# Mutating a minibinder against SsrA-binding protein

The target was bacterial SsrA-binding protein.

Target sequence: MIEEGTVIAKNKKAAYQYFLEDKWIAGIQLTGTEIKSIRNHKARITEAYCNFIKGELHVLNMYIEPYSHGGYANHEPTRVRKLLLTANELGKIKRKLRDVGNTCIPLTLFISKSGFAKLEIALATGKKLQDKREDLKKKEAKRQIDRSRSDRYE

Starting binder sequence: YEEDFGEEDLEDLEEFINDMVQAYAEIFGEGAEEFRRELLRLLKTHPTFRKKFKGLFKPYKFLKEDGELTKQNIRPLLIQIMFIMGDAEEEEAQ

This is the structural model for those sequences.
């Protein structure tokens, strides 16, 4: 559980932006300068999301501040980073993401009790997209009712 | 807003916009031209929207050049674009 680790960053707006469902804990493939910046609480995940790229899950738009002593060997702040999950977990996420309304987003970046950076990720549906789908369903239902009424007068 | 992107990126920017409009059309079946108009309007008139949109352009370019550009891979970008469009419209209403 993330309760025993040190929280580094949260997407505090996630419940505002998304309907959240299943969650997983993923490892993150990091460089040495990235883990140092994370331990200094210099990361943001609010604009981040997760995608499959060539069969593996990655986090995109996750910002990790350049490490102050990293010099020219420093990392790109929004470098695409591979997430580490079991094959069973990856299969389940991949199947769930077949639904056009679903995406996967990070909720919490934390350092585990063992000292490893971990990312809590969630299956999510964008509220704006869902609202639009519901609006279109209502418009189509109303069109069918109006056509039925029109047919009655002919 | 074109001036906020390098000239070498303008073709990729146009493709990004077209891919987002196509993704919108595939999900909703209608309203894609209205979506395109509103997207372009916000790009021209709303600096905060432009900045956030530019932040989504980087992952798009990665998926196009180094990754695998698929319907699944670009859909999260559309979801985020729709959210930041909603934020921009709320800001204009205030």
């Amino acid at each position: 559980m993330i309760e025993e680790g040190t929280v580094i960053a949260k997407n505090k707006k996630a419940a505002y932006q998304y309907f959240l469902e299943d969650k997983w804990i993923a490892g993150i493939q990091l460089t040495g300068t990235e883990i140092k910046s994370i331990r200094n609480h210099k990361a943001r995940i609010t604009e981040a999301y997760c995608n499959f790229i060539k069969g593996e899950l990655h986090v995109l738009n996750m910002y990790i501040e350049p490490y102050s002593h990293g010099g020219y060997a420093n990392h790109e702040p929004t470098r695409v980073r591979k997430l580490l999950l079991t094959a069973n977990e990856l299969g389940k996420i991949k199947r769930k993401l077949r639904d056009v309304g679903n995406t996967c987003i990070p909720l919490t970046l934390f350092i585990s009790k063992s000292g490893f950076a971990k990312l809590e990720i969630a299956l999510a549906t964008g509220k704006k997209l869902q609202d639009k789908r519901e609006d279109l369903k209502k418009k189509e239902a109303k069109r069918q009712i109006d056509r039925s009424r029109s047919d009655r007068y002919e | 807003y074109e001036e906020d992107f390098g000239e070498e990126d303008l073709e990729d920017l146009e493709e990004f916009i077209n891919d987002m409009v196509q993704a919108y059309a595939e999900i909703f079946g209608e309203g894609a031209e209205e979506f395109r108009r509103e997207l372009l309007r916000l790009l021209k008139t709303h600096p905060t929207f432009r900045k956030k949109f530019k932040g989504l352009f980087k992952p798009y370019k990665f998926l196009k050049e180094d990754g695998e550009l698929t319907k699944q891979n670009i859909r999260p970008l559309l979801i985020q674009i729709m959210f930041i469009m909603g934020d921009a419209e709320e800001e204009e209403a205030q």

All structures here were computed rather than measured, as was every judgment of whether a mutation strengthened, weakened or preserved binding.

## Methionine in place of Phe28

Our calculations indicated that methionine in place of the binder's Phe28 disfavored complex formation relative to the starting design. The ring, on helix 1, had rested against the target's Leu129, Lys132, Arg133 and Leu136. A flexible methionine may have fitted that helical surface less well, but the variant could not be placed reliably, and the starting design stayed.

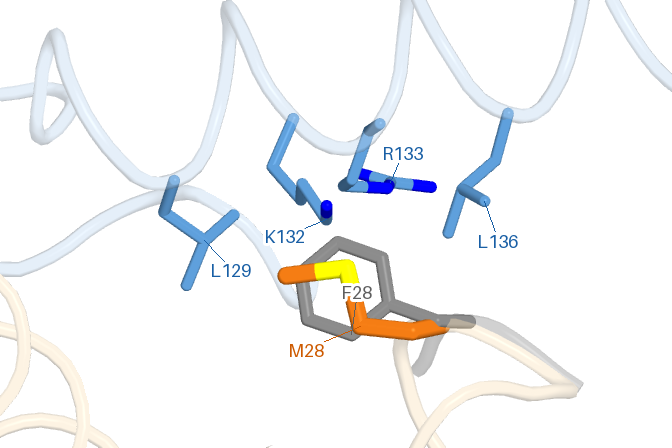
Methionine in place of Phe28, with the old side chain in gray, the new one in orange, and the target's Leu129, Lys132, Arg133 and Leu136 in blue. Only one of the repeated predictions is pictured each time, with dashes for its possible hydrogen bonds; the text follows the consensus of the predictions, so the two can differ.

## Glycine in place of Asn73

With glycine in place of Asn73, the binder was predicted to bind far more loosely. This helix 4 asparagine had hydrogen-bonded through its backbone to the target's Asn51, and also to the backbone of target Phe52. No dependable complex emerged, but glycine removes the side-chain amide and tends to destabilize helices, and either could have mattered. Asn73 stayed.

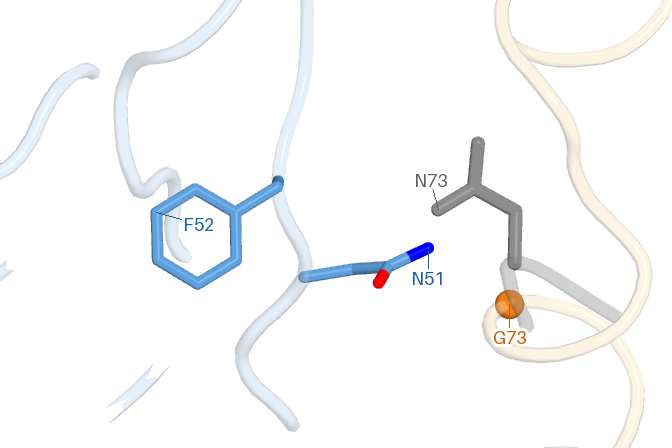
Glycine in place of Asn73, beside the target's Asn51 and Phe52.

## Lysine in place of Glu30

Predicted binding with lysine in place of Glu30 trailed that of the starting design. From a binder loop, the glutamate had lain against the target's Leu136 and formed a salt bridge with its Arg143. Reversing the charge presumably turned attraction into repulsion, although the variant's position was too uncertain to show this. Glu30 was retained.

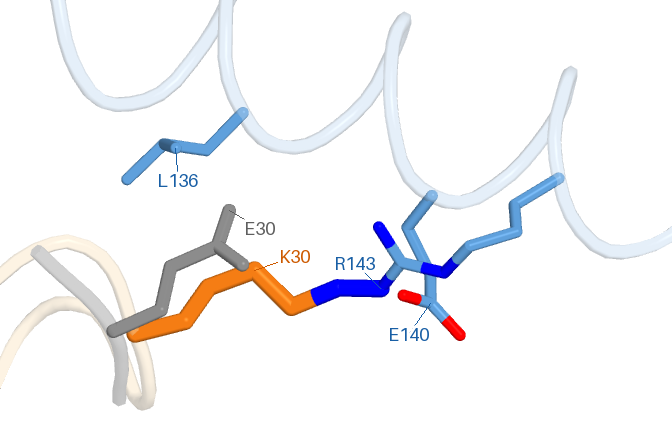
Lysine in place of Glu30, near the target's Leu136, Glu140 and Arg143.

## Tryptophan in place of Gln80

Tryptophan in place of Gln80 severely impaired modelled binding and was dropped. The glutamine, on helix 4, had only grazed the target's Tyr18, Glu47, Ala48 and Tyr49. The variant had no trustworthy docked structure, but light contact need not mean spare room, and the indole may have been too bulky.

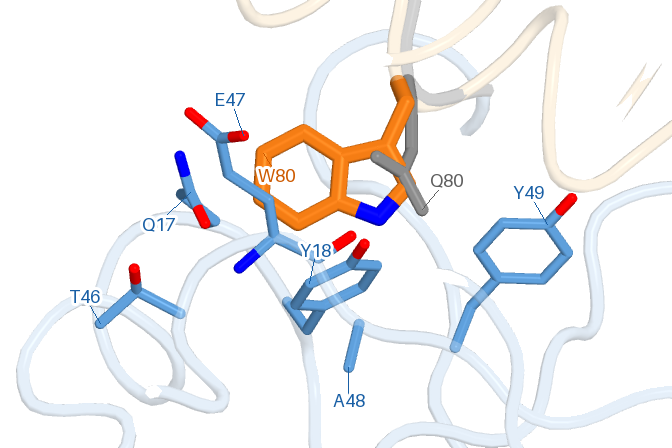
Tryptophan in place of Gln80, near the target's Tyr18, Glu47, Ala48 and Tyr49.

## Glutamate in place of Asp66

Glutamate in place of Asp66 gave a binder expected to be on par with the starting design. The helix 3 aspartate had scarcely reached the target's Lys54, whereas the longer glutamate formed a salt bridge with it. Binder Glu68 also settled against target Ile53 and Lys54, but Glu30 lost its bridge to Arg143. The gains and the loss may have cancelled, and the mutation was not kept.

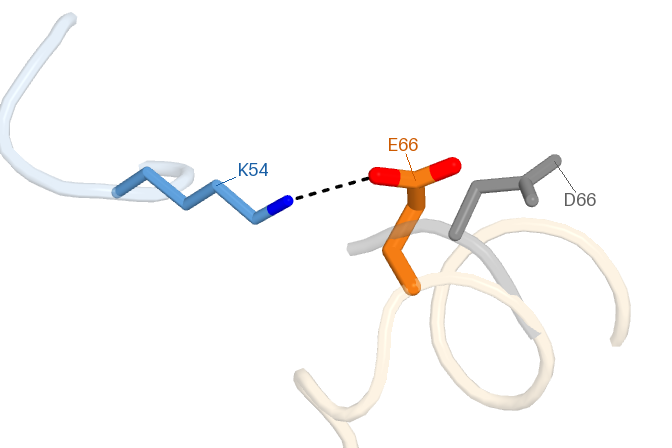
Glutamate in place of Asp66, beside the target's Lys54.

## Aspartate in place of Phe28

Our calculations indicated that aspartate in place of Phe28 was roughly neutral toward complex formation. It retained contact with the target's Lys132 and Leu136, gave up Leu129 and Arg133, and added a salt bridge to Lys132. Elsewhere, binder Ile27 and Ile79 gained packing, while Glu30, Asn73 and Glu90 lost contacts. Charge pairing may have compensated for the missing ring, an option methionine lacked. The starting design remained the best design so far.

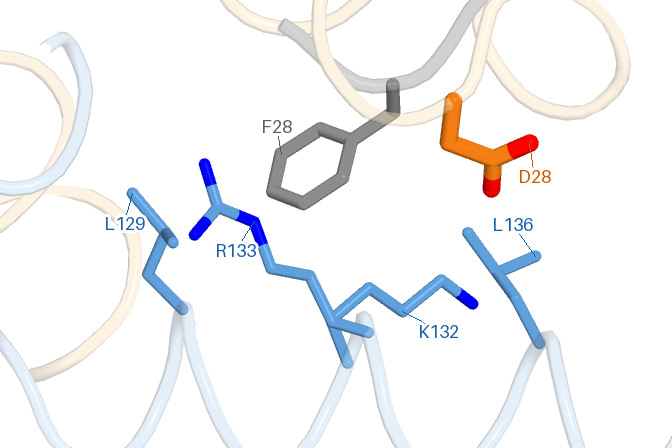
Aspartate in place of Phe28, with the target's Leu129, Lys132, Arg133 and Leu136.

## Histidine in place of Pro76

With histidine in place of Pro76, the binder was expected to bind more loosely. The proline, in helix 4, had sat against the target's Tyr49 and Thr103. A larger, polar imidazole plausibly crowded that spot, though the model left the variant's placement unresolved. It was set aside.

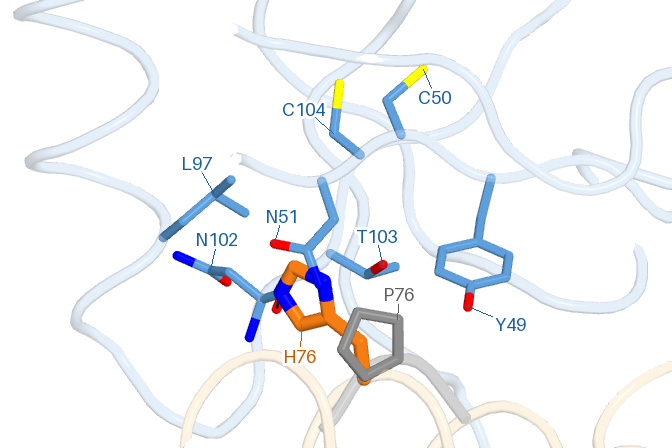
Histidine in place of Pro76, near the target's Tyr49, Asn51 and Thr103.

## Isoleucine in place of Leu56, lysine in place of Arg75, arginine in place of Glu90

Predicted binding with isoleucine in place of Leu56, lysine in place of Arg75 and arginine in place of Glu90 fell short of the starting design's. Leu56, on helix 3, had brushed the target's Asn61. On helix 4, Arg75 had leaned on target Val100, and Glu90 had paired with target Lys128. The charge reversal is a natural suspect, but three simultaneous mutations and an uncertain complex left the cause open. None was kept.

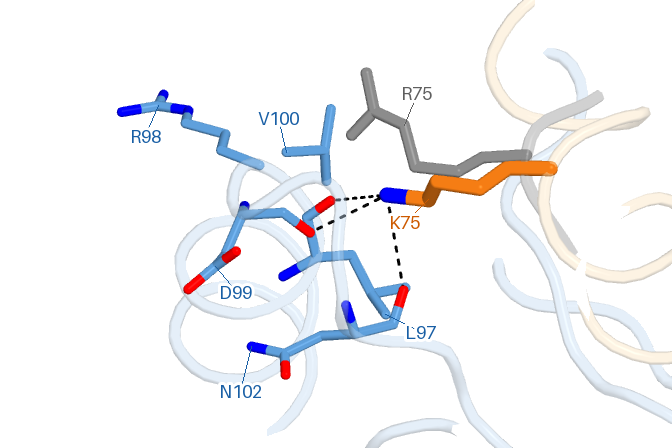
Lysine in place of Arg75, near the target's Leu97, Val100 and Asn102.

## Alanine in place of Pro76

Alanine in place of Pro76 improved modelled binding, giving a new best design so far. Alanine still met the target's Tyr49 but no longer its Thr103. Binder Asp66 gained a salt bridge to target Lys54, and Glu68 packed against Ile53 and Lys54, while backbone hydrogen bonds from binder Gly55 and Asn73 and the Glu90 salt bridge disappeared. That exchange does not clearly explain the gain. Alanine probably suited the helix better than proline while avoiding the bulk of histidine.

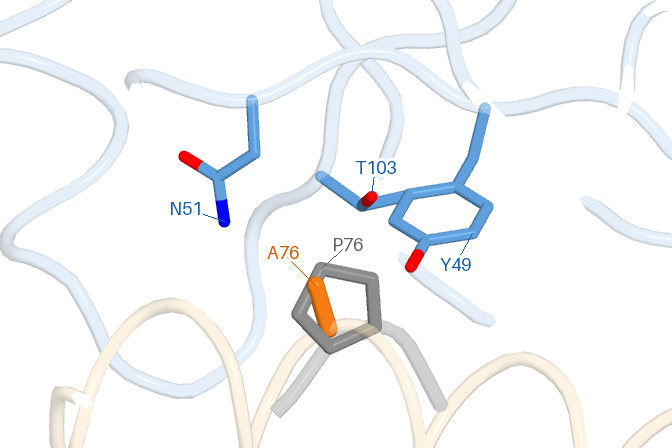
Alanine in place of Pro76, with the target's Tyr49, Asn51 and Thr103.

## Leucine in place of Phe83

Leucine in place of Phe83 made for a poorer predicted binder than the alanine-bearing best design so far. There the ring, on helix 4, had contacted the target's Gln17 and Tyr18. Leucine touched Tyr18 and Lys128 instead, and binder Glu90 regained its bridge to Lys128. Losing the Gln17 contact may have mattered, but the contacts offer no firm explanation. Phe83 stayed.

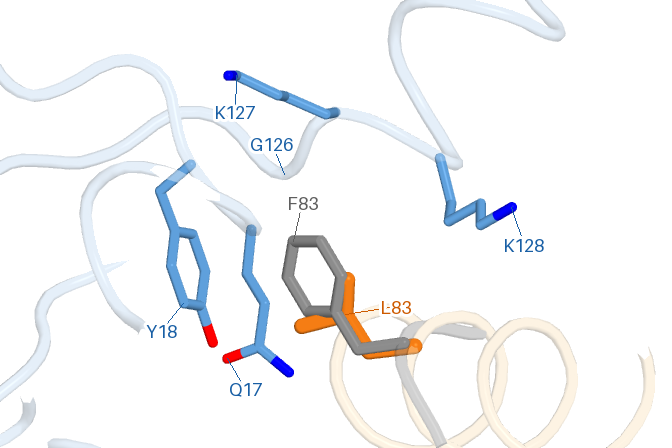
Leucine in place of Phe83, beside the target's Gln17, Tyr18 and Lys128.

## Valine in place of Pro59

Our calculations indicated that valine in place of Pro59 strongly favored complex formation. In the best design so far, this helix 3 proline had touched only the target's Leu60, whereas valine reached both Leu60 and Asn61. Binder Glu30 gained a salt bridge to target Lys139, and binder Gln72 let go of Asn51. Valine probably supplied a well-fitting nonpolar surface while restoring the backbone amide hydrogen that proline lacks. It was carried forward with Ala76.

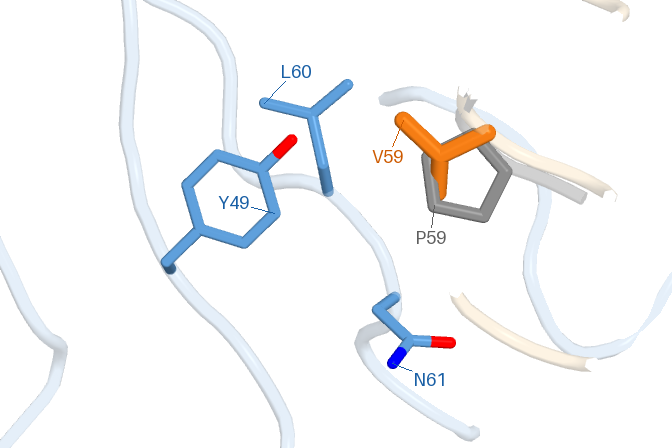
Valine in place of Pro59, with the target's Tyr49, Leu60 and Asn61.

## Leucine in place of Phe62, tryptophan in place of Leu77, leucine in place of Gln80

With leucine in place of Phe62, tryptophan in place of Leu77 and leucine in place of Gln80, the binder was predicted to bind much more weakly. Phe62, on helix 3, had rested on the target's Val80. On helix 4, Gln80 had lain against target Tyr49, which Leu77 just skimmed. Reshaping both patches may have spoiled the fit, but no reliable arrangement was found and no single mutation could be blamed. All three were discarded.

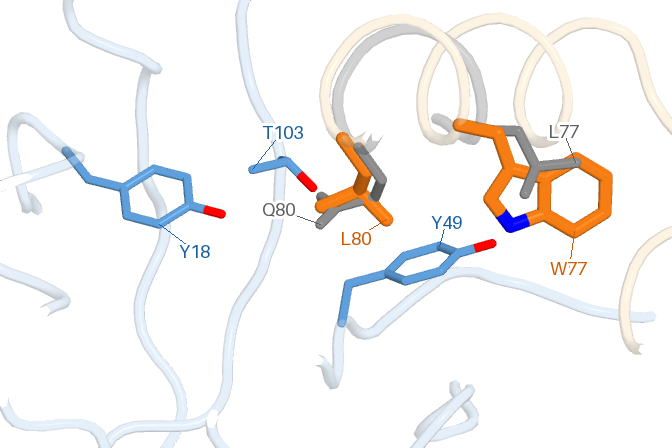
Leucine in place of Gln80 and tryptophan in place of Leu77, overlaid on the earlier design's pose near the target's Tyr18, Tyr49 and Thr103.

## Glycine in place of Ile79, aspartate in place of Glu89 and Glu90

Predicted binding with glycine in place of Ile79 and aspartate in place of both Glu89 and Glu90 lagged behind the best design so far. All three lie on helix 4. Ile79 had packed against the target's Thr103, whereas glycine made only a glancing contact with its Leu129. Position 89 lost its salt bridge to target Lys128, and Asp90 took that over, giving up a hydrogen bond to target Tyr16. Lost packing and a less stable helix could both have contributed. The set was dropped.

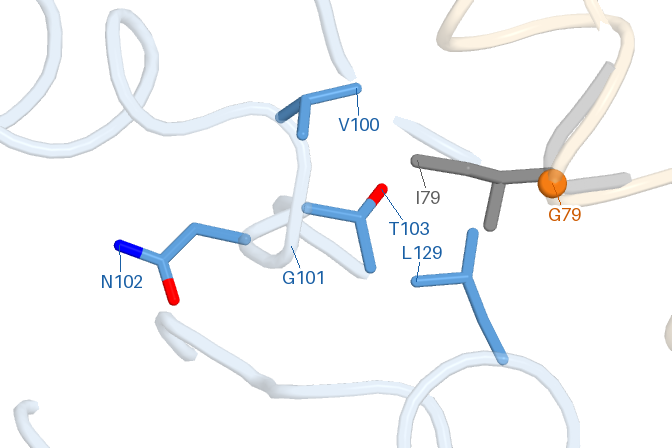
Glycine in place of Ile79, near the target's Val100, Thr103 and Leu129.

## Valine in place of Ile27

Valine in place of Ile27 hardly moved modelled binding. The helix 1 isoleucine had packed against the target's Val100, while the shorter valine only brushed Val100 and Arg133. Binder Gly86 gained a backbone hydrogen bond to target Lys128, and Glu30 lost its bridge to Lys139. The extra methyl group apparently contributed little, but Ile27 was retained.

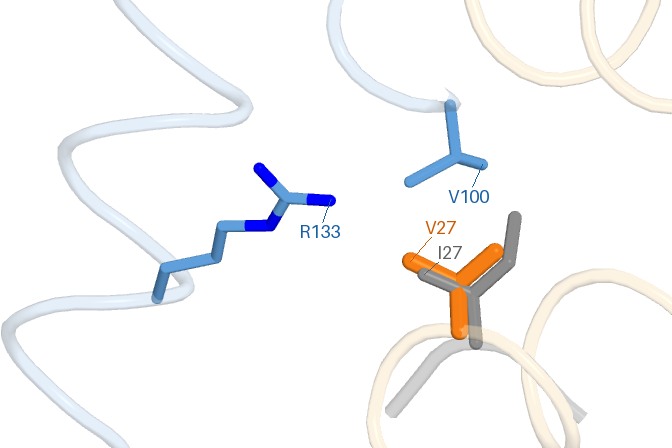
Valine in place of Ile27, beside the target's Val100 and Arg133.

## Leucine in place of Ala23, tyrosine in place of Phe62, methionine in place of Gln80

Leucine in place of Ala23, tyrosine in place of Phe62 and methionine in place of Gln80 yielded a much poorer predicted binder, which was not kept. Position 23, on helix 1, had no persistent target contact before or after. Tyr62 still met the target's Val80, and Met80 its Tyr49, while target Leu129 switched from binder Phe28 to Ile79. These small shifts do not account for so large a drop.

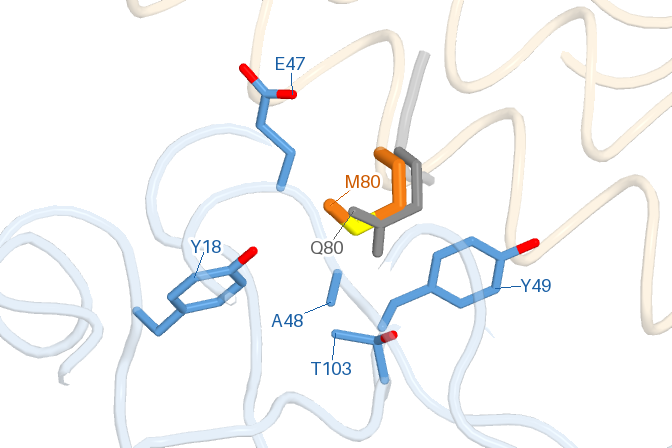
Methionine in place of Gln80, with the target's Tyr18, Tyr49 and Thr103.

## Threonine in place of Val59

Our calculations indicated that threonine in place of Val59 strongly disfavored complex formation. Threonine touched the target's Tyr49 and Leu60, where valine had touched Leu60 and Asn61. Binder Ile79 and Gln80 gained contacts, and Asp87 lost its hydrogen bond to target Gln17. The two side chains are nearly the same shape, so the likely cost was placing a hydroxyl against a largely nonpolar patch. Val59 stayed.

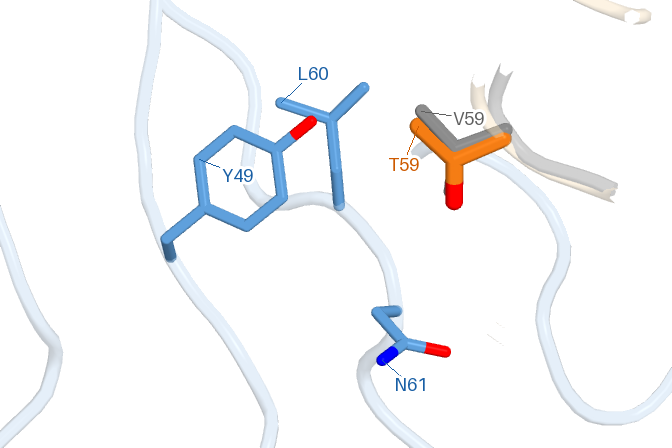
Threonine in place of Val59, with the target's Tyr49, Leu60 and Asn61.

## Isoleucine in place of Phe28, valine in place of Phe83, glutamate in place of Asp87

With isoleucine in place of Phe28, valine in place of Phe83 and glutamate in place of Asp87, the binder was predicted to bind more tightly, and all three were adopted. Ile28 held the target's Lys132 but released Leu129 and Leu136. Val83 kept target Tyr18 and exchanged Gly126 for Gln17, which leucine had missed. Glu87, on helix 4, preserved the hydrogen bond to Gln17 but came near the like-charged target Glu47.

Binder Gln80 also gained a hydrogen bond to target Tyr18, while Met82 packed against Lys128 and Glu90 against Tyr16. Helix 4 may have seated more closely, although the benefit cannot be assigned to any one mutation.

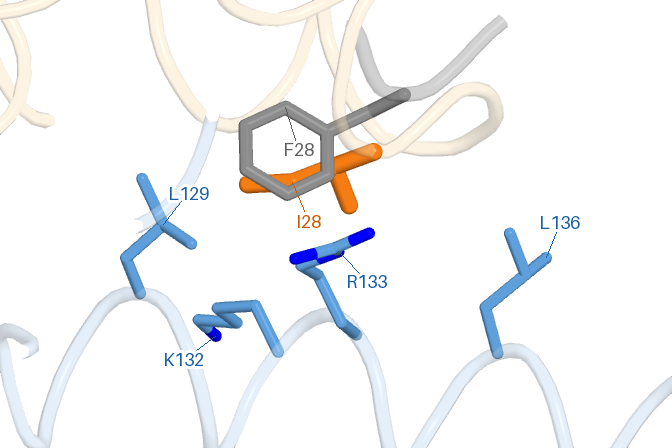
Isoleucine in place of Phe28, with the target's Leu129, Lys132, Arg133 and Leu136.

## The final design

That last variant was the best overall, with a confidently modelled interface and predicted binding far above the starting design's. It carried five mutations, to Ile28, Val59, Ala76, Val83 and Glu87.

Final binder sequence: YEEDFGEEDLEDLEEFINDMVQAYAEIIGEGAEEFRRELLRLLKTHPTFRKKFKGLFKVYKFLKEDGELTKQNIRALLIQIMVIMGEAEEEEAQ

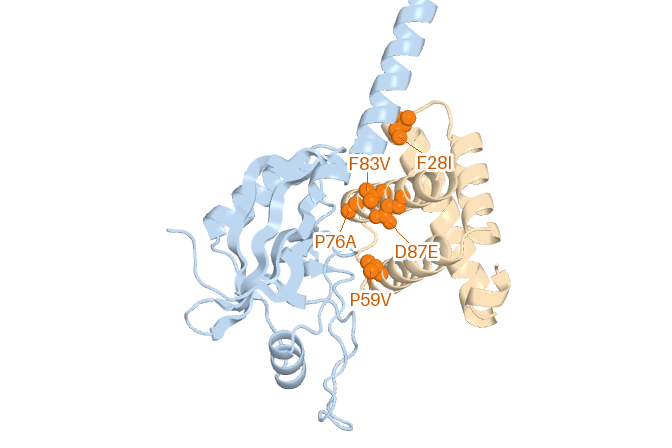
The whole final complex, with the target in pale blue, the binder in pale orange, and side chains that differ from the start as orange spheres.

## What this target wants from a binder

The predictions favored compact, nonpolar side chains against the target's strands: valine at binder position 59, beside target Leu60 and Asn61, and alanine at 76, against target Tyr49. Both outperformed proline, whereas threonine at 59 and histidine at 76 lost ground. They also favored keeping Asn73, which hydrogen-bonded to target Asn51 and Phe52, and Gln80, which met Tyr18 and Tyr49. Binder Phe62 and Ile79 supplied further hydrophobic packing, though they were changed only in unfavorable combinations.

Around that center, acidic binder residues paired with basic target residues: Glu30 with Arg143, Asp66 with Lys54, and Glu89 with Lys128. Lengthening Asp66 brought no net gain. Binder positions 28 and 83 did not require aromatic rings, but the replacement mattered, since methionine at 28 and leucine at 83 were each unfavorable, and isoleucine and valine were favored only as part of a set.

The predictions argued most strongly against glycine at 73, tryptophan at 80, threonine at 59 and the combinations that altered 62 and 80 together. They also disfavored a positive charge at 30, facing the target's Arg143.